# Changing a minibinder against a Maritimibacter general stress protein

The target is the general stress protein FMN-binding split barrel domain-containing protein from Maritimibacter.

Target sequence: MSELKKAKTDPTDVFWGTAEDTRFGMLGLKGKDQHLQPMTHFVDRDTNSLWFMTSRDTDLAKAAGEGWQTKMSGDGTEAWFILVSKGQDVQICCKGRLHYSDEMEKHKELWNPVAGAWFDGPEDPKLAVYRLELEEAAIWASTDSSFVFAWEIAKAHAKDEDPDVGTHTVINF

Starting binder: MTPRQKQAARVRKVKAKIGPEGIEELVIMYINDLINHEPELYPKFMRWVAESKTLTAEELFELLDSLADQ

Modelled complex:
Amino acid sequence: MSELKKAKTDPTDVFWGTAEDTRFGMLGLKGKDQHLQPMTHFVDRDTNSLWFMTSRDTDLAKAAGEGWQTKMSGDGTEAWFILVSKGQDVQICCKGRLHYSDEMEKHKELWNPVAGAWFDGPEDPKLAVYRLELEEAAIWASTDSSFVFAWEIAKAHAKDEDPDVGTHTVINF
Amino acid sequence: MTPRQKQAARVRKVKAKIGPEGIEELVIMYINDLINHEPELYPKFMRWVAESKTLTAEELFELLDSLADQ
Repeated sequence: MSELKKAKTDPTDVFWGTAEDTRFGMLGLKGKDQHLQPMTHFVDRDTNSLWFMTSRDTDLAKAAGEGWQTKMSGDGTEAWFILVSKGQDVQICCKGRLHYSDEMEKHKELWNPVAGAWFDGPEDPKLAVYRLELEEAAIWASTDSSFVFAWEIAKAHAKDEDPDVGTHTVINF
Repeated sequence: MTPRQKQAARVRKVKAKIGPEGIEELVIMYINDLINHEPELYPKFMRWVAESKTLTAEELFELLDSLADQ
């Protein structure tokens, strides 16, 4: 089943499948004078969350401003996260509340050998862990095949219908 | 060693240990590091990416590693 057909019938599964099949997206805070930046995400479908491990001194932290740790430890702050599937046939813009986590158990759970390039361990004071609590996602899906695209155009013309080559769906978590 | 050279050496040690599954994550974290800590090098990296025709995660790592030696 193509991603286009799945996005029409089960868009939530398309979201999680895309998030699980990719290694990064573009993360940023809403309304801040900073651009979104690439970040590796970790999927937590059970709590409708994406997790991020990064440096405390990122442009993200600078954009949040003074007191960002206290503000983001409470209600969080609104953030955007953009995913593009490997085949580029799915694009996702999701939003939610980005929370700062200082729980050592979560730091240890997310810890992996790659993080060792920048951090001395899950206890490293430079390490920041964020949780994006997902609220909403917009999903654009299209056919990834020029043959399927051409066939759908020809079929739509023959039937005097719109071609079945793309969709836009909004889901809530 | 300069701080950049120290960081690059540390990244090479990790790259040697992680096998092929971790290379994509390593590259993304390295790019994030350039954005945040070496913003003057990021445009040069992007020029090298644009001049290359095929870029696997391993090829991107080689460009990042080469950049750190400059």

All structures and binding effects here are computed, not measured.

## Q7L/E25M/D33S

Q: The binder's Gln7 hydrogen-bonds to the target's Ala117 backbone, Glu25 contacts Thr40, Asn112 and Val114, and Asp33 touches Trp118. Does Q7L/E25M/D33S leave predicted binding unchanged?

A: Yes, essentially, so the start remains the running best. Leu7 and Ser33 contact Trp118, and Met25 adds the target's Phe42. Lost hydrogen bonds, including some from binder Arg10, may offset these gains.

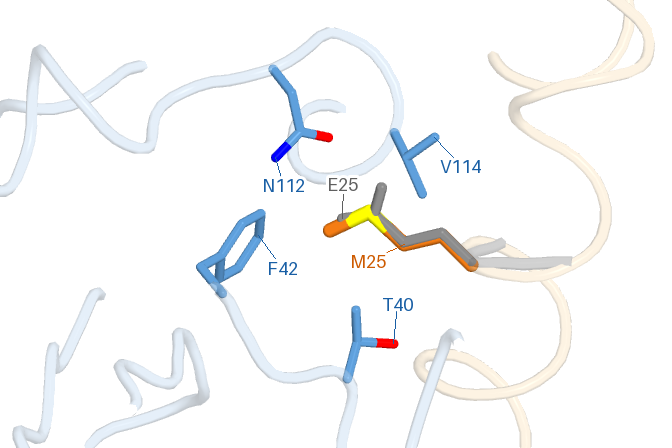
E25M (old side chain gray, new orange) beside target Thr40, Phe42, Asn112 and Val114 (blue). The close-ups each come from a single predicted structure, whose polar contacts are dashed; the text goes by what most predictions agree on, which may be fewer bonds.

## I18M/N32Q/D33M

Q: Binder Ile18 rests against target Pro113 and Val114, Asn32 hydrogen-bonds to Pro38 and Thr54, and Asp33 touches Trp118. Does I18M/N32Q/D33M improve predicted binding?

A: No; it is neither better nor worse, and is set aside. Met18 keeps Val114, Gln32 bonds to the Thr40 backbone, and Met33 adds Ser55 and Phe119. Binder Glu25 loses its original partners, perhaps cancelling any benefit.

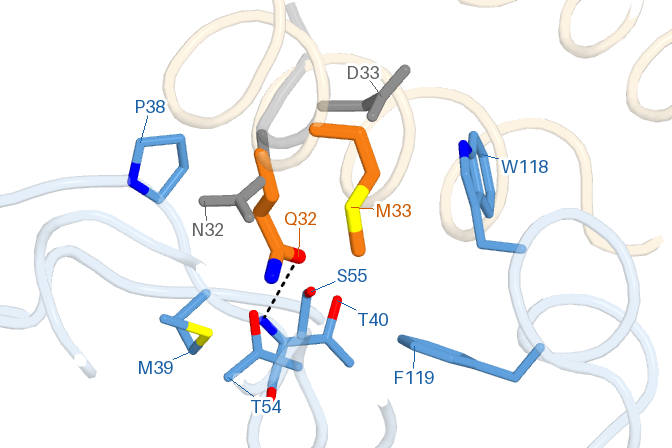
N32Q/D33M with target Pro38, Thr40, Thr54, Trp118 and Phe119.

## E24P

Q: Glu24, in the binder's second helix, lies against target Arg23. Would the predictions prefer E24P over the running best?

A: No; neither comes out ahead, so Glu24 stays. Pro24 has no lasting target contact, suggesting that the glutamate contributes little.

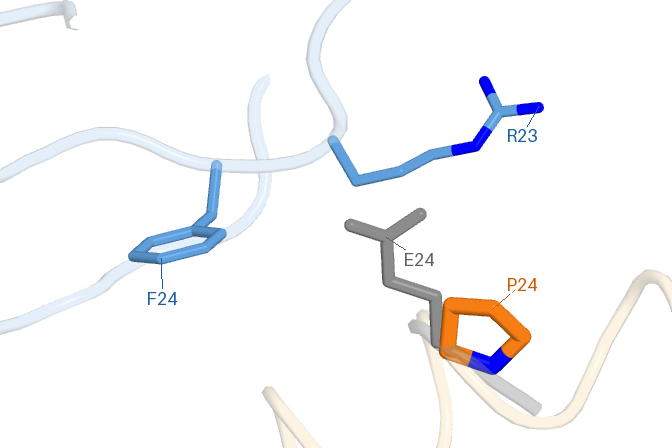
E24P near target Arg23 and Phe24.

## E24D

Q: E24D shortens that same binder side chain beside target Arg23. Does it lose predicted affinity?

A: No, predicted affinity is preserved, and the running best stands. Asp24 still touches Arg23, so the acid's length seems unimportant.

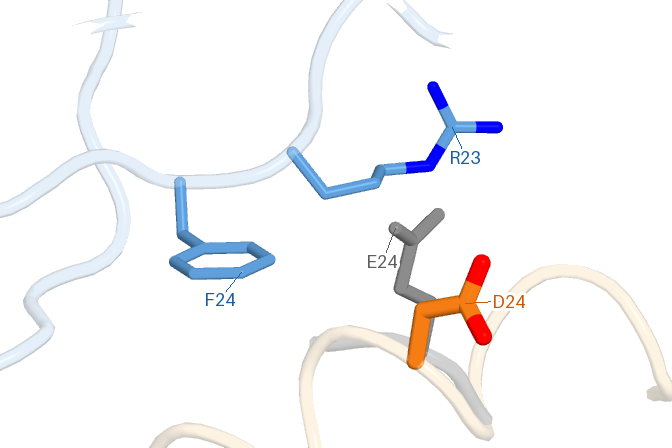
E24D near target Arg23 and Phe24.

## I18K/L26W/I28V

Q: Binder Ile18 touches target Pro113 and Val114, Leu26 touches Val114 and Trp118, and Ile28 touches Phe24, Pro38 and Met39. True or false: I18K/L26W/I28V would favor predicted binding.

A: False; it strongly disfavors predicted binding and is dropped. No reliable pose emerges. Added charge, extra bulk or a shortened side chain could each disturb these nonpolar contacts.

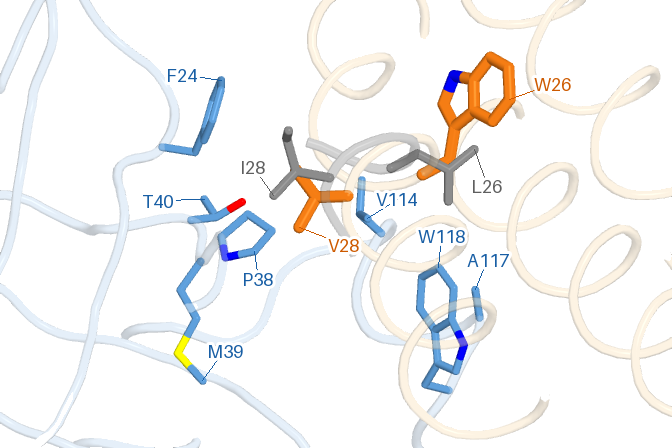
I28V and L26W overlaid on the earlier pose, with target Phe24, Pro38, Val114 and Trp118.

## I28L/Y30I/I35W

Q: Along the binder's second helix, Ile28 meets target Phe24, Pro38 and Met39, Tyr30 meets Trp118, and Ile35 meets Pro38. How would I28L/Y30I/I35W alter modelled engagement?

A: It sharply weakens modelled engagement, leaving the complex uncertain, and is discarded. All the replacements are hydrophobic, so shape may matter, though no single change can be blamed.

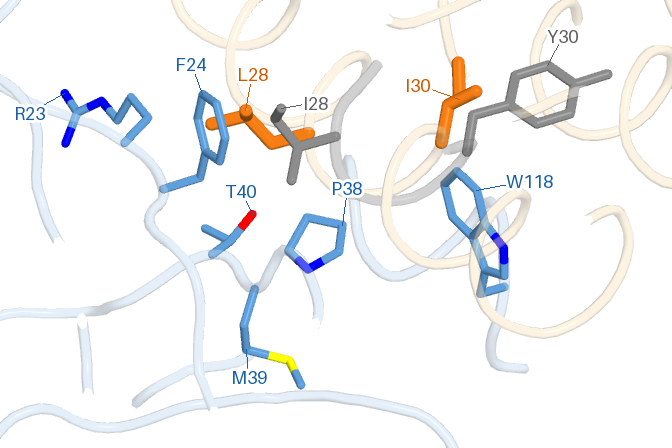
I28L and Y30I with target Phe24, Pro38, Met39 and Trp118.

## I18Y/E25P

Q: Binder Ile18 sits in a loop against target Pro113 and Val114, while Glu25 contacts Thr40, Asn112 and Val114. Does I18Y/E25P leave predicted binding unchanged?

A: No, predicted binding falls steeply, and the variant is dropped. Without a dependable pose, contacts cannot say which change is responsible.

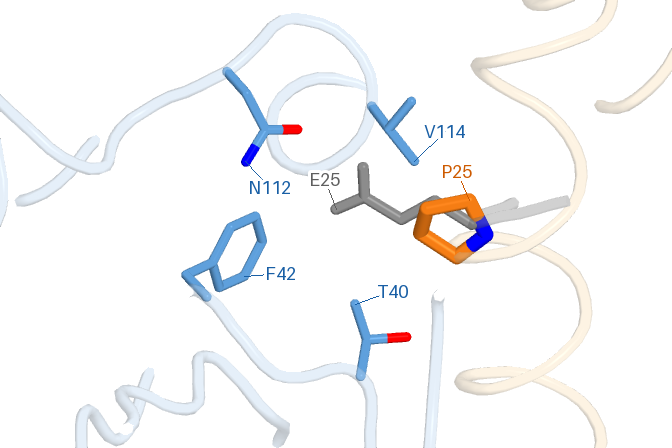
E25P with target Thr40, Phe42, Asn112 and Val114.

## I35Y

Q: Binder Ile35 leans on target Pro38. Does I35Y represent a predicted improvement?

A: No; it is about level, so Ile35 stays. Tyr35 lies against target Gln37 instead, while binder Asn36 loses its hydrogen bond there. This looks like an even trade.

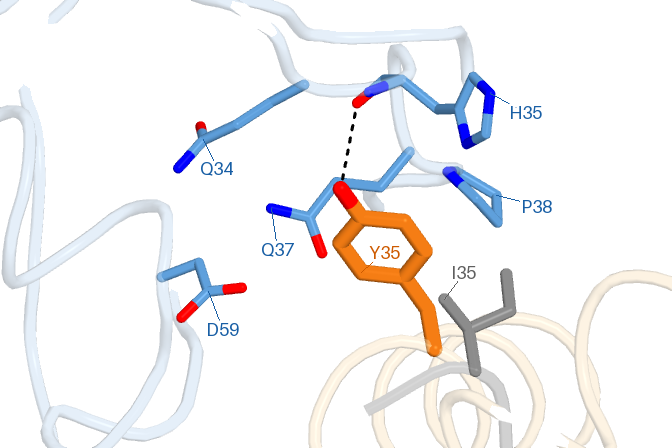
I35Y with target His35, Gln37 and Pro38.

## I18E

Q: I18E alone replaces the binder's isoleucine beside target Pro113 and Val114. Would it be preferred over the running best in the predictions?

A: No, the running best is predicted to bind far better and is retained. The variant finds no convincing pose. A charge probably suits this nonpolar spot poorly: methionine was tolerated here, whereas variants carrying lysine or tyrosine also fared badly.

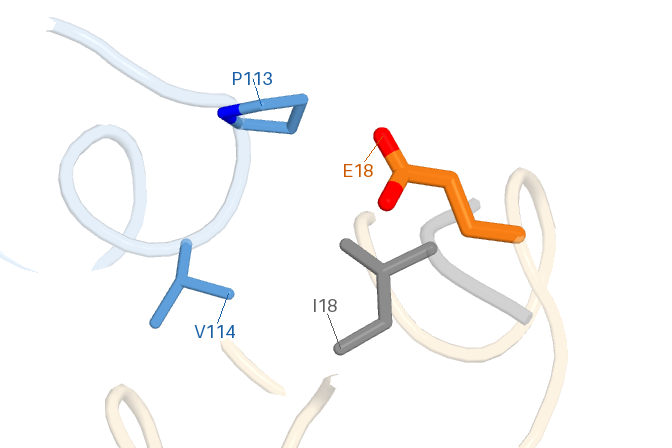
I18E overlaid on the earlier pose, with target Pro113 and Val114.

## A50Q

Q: Ala50, in the binder's third helix, has no consistent target contact. Does A50Q lose predicted affinity?

A: No, it gains predicted affinity and becomes the running best. Gln50 makes no stable contact either, so the interface does not explain the gain.

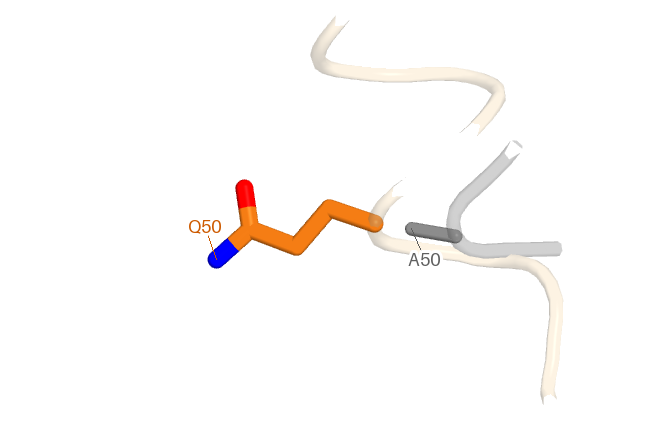
A50Q, with no target residue close enough to draw.

## G22D/K53R

Q: Binder Gly22 only grazes target Val114, and Lys53 has no regular partner on the target. True or false: G22D/K53R would favor predicted binding.

A: False; predicted binding is about the same, and neither change is adopted here. Asp22 rests on Val114, and Arg53 remains unengaged. Binder Glu25 loses a salt bridge to target Arg23, and Asn32 its bond to Thr54, possibly offsetting the added packing.

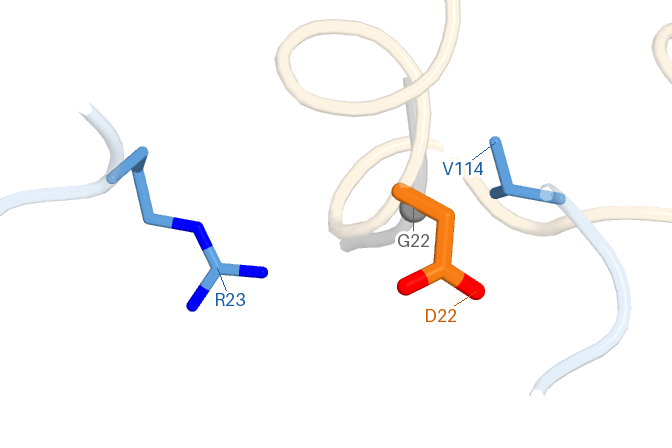
G22D with target Arg23 and Val114.

## R10D/I28V/D33I

Q: Binder Arg10 hydrogen-bonds to the backbone of target Gly116, Ala117 and Phe119 and forms a salt bridge with Asp120. Ile28 contacts Phe24, Pro38 and Met39, and Asp33 contacts Trp118. How would R10D/I28V/D33I affect modelled engagement?

A: It greatly weakens modelled engagement and is rejected, with no trustworthy pose. Placing an acid near Asp120 is a plausible cause, but I28V also appeared in an earlier poor variant, and D33I may contribute.

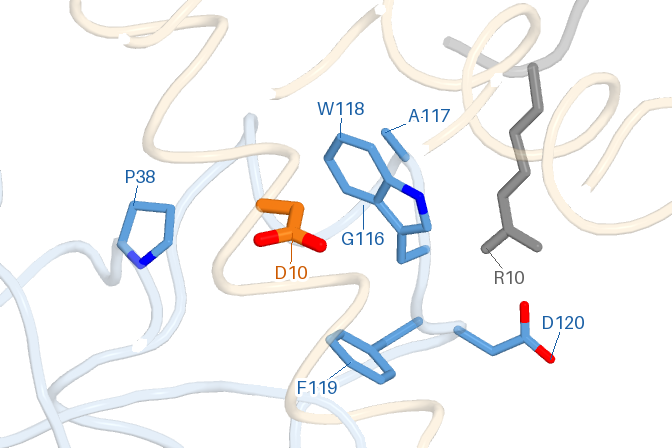
R10D overlaid on the earlier pose, with target Gly116, Ala117, Phe119 and Asp120.

## G22D/E25P/K53R

Q: Binder Glu25 pairs with target Arg23 and contacts Thr40, Asn112 and Val114; Gly22 skims Val114, and Lys53 is unengaged. Does G22D/E25P/K53R leave predicted binding unchanged?

A: No, predicted binding goes up, making this the running best. Pro25 lies against Arg23, while Asp22 takes over the salt bridge and touches Val114, which binder Ile18 releases.

Since G22D/K53R was neutral, E25P makes the difference in this setting. Proline may steady the helix's first turn, or leave Arg23 free for Asp22. This also casts suspicion on the tyrosine in I18Y/E25P.

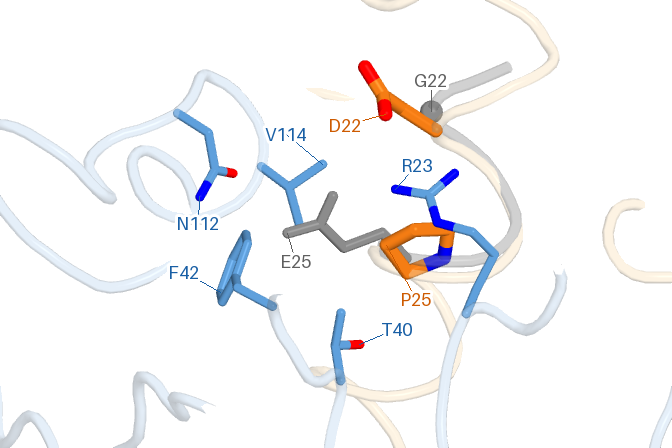
E25P and G22D with target Arg23, Thr40 and Val114.

## Q7D/R10Y/V11T

Q: In the binder's first helix, Gln7 bonds to target Ala117, Arg10 grips Gly116, Ala117, Phe119 and Asp120, and Val11 touches Trp118. Does Q7D/R10Y/V11T improve predicted binding?

A: No, it is a large predicted regression and is discarded. The pose becomes uncertain. Tyrosine cannot reproduce arginine's salt bridge, a likely cost, although the other changes could also hurt.

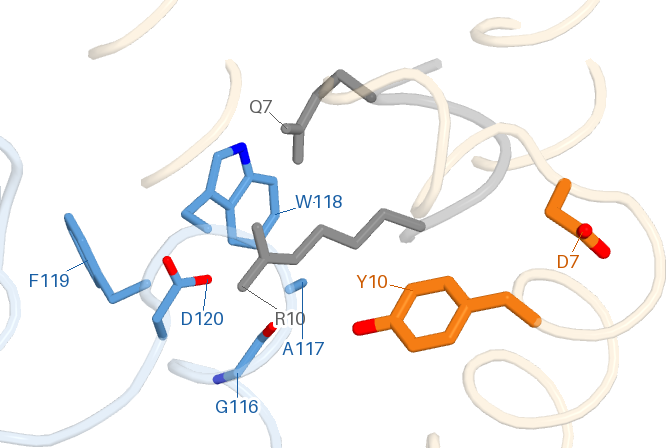
R10Y and Q7D overlaid on the earlier pose, with target Ala117, Trp118 and Asp120.

## E24L/F45G

Q: Binder Glu24 now touches target Arg23 and Phe24, while Phe45, in the third helix, has no persistent target contact. Would the predictions prefer E24L/F45G over the running best?

A: Yes, it is predicted to bind far better and is kept. Leu24 contacts the same residues, and Gly45 stays off the target. Binder Gln7 gains Trp118 and Ile28 gains Thr40, while Asp22 loses its salt bridge and Asn32 trades its Pro38 hydrogen bond for packing.

Leucine plausibly suits the aromatic ring better than glutamate, and removing Phe45 might let the helices settle differently. Neither change is tested alone.

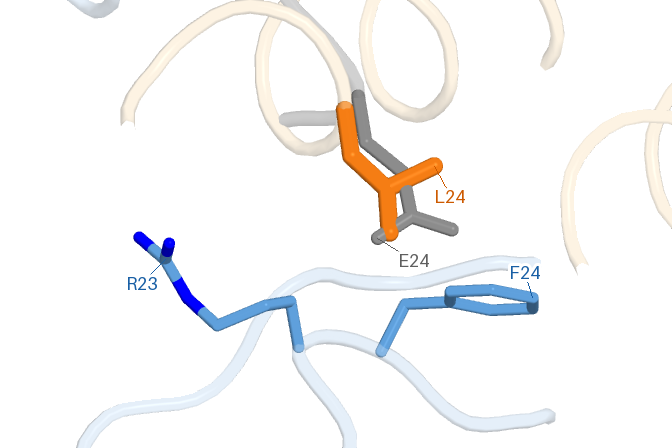
E24L with target Arg23 and Phe24.

## What this target wants

The overall best carries G22D/E24L/E25P/F45G/A50Q/K53R. It is predicted to bind far better than the start, with a confidently modelled interface.

Final binder: MTPRQKQAARVRKVKAKIGPEDILPLVIMYINDLINHEPELYPKGMRWVQESRTLTAEELFELLDSLADQ

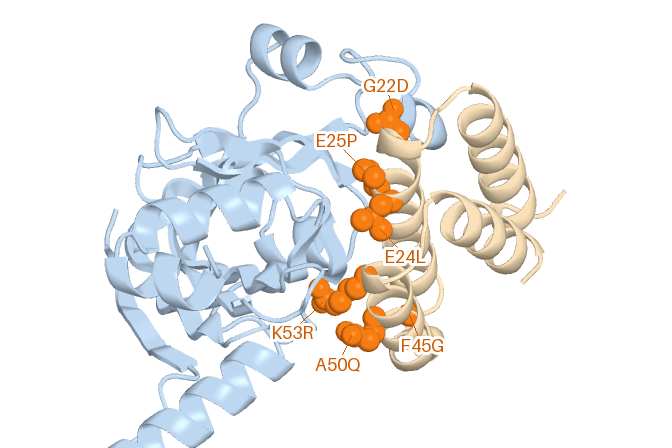
The final complex, with the target pale blue, the binder pale orange and changed side chains as orange spheres.

The predictions favor covering two largely nonpolar target patches. Around Val114 and Trp118, the binder uses Val11, Leu26, Met29 and Tyr30. Around Phe24 and Pro38, it uses Leu24, Ile28, Ile35, Met46 and Val49, with Arg53 also reaching Phe24 and Val84.

Polar anchors flank these patches: binder Arg10 holds target Asp120 and the nearby backbone, and binder Asn36 bonds to target Gln37 and Asp59. Beside target Arg23, the predictions favor binder Pro25, in company with Asp22. Binder position 33 tolerates serine or methionine, and position 35 tolerates tyrosine, without predicted gain.

The predictions favor keeping binder position 18 aliphatic, and glutamate there is the clearest thing to avoid. Replacing Arg10 or Ile28 also looks risky, though that evidence comes only from combined changes.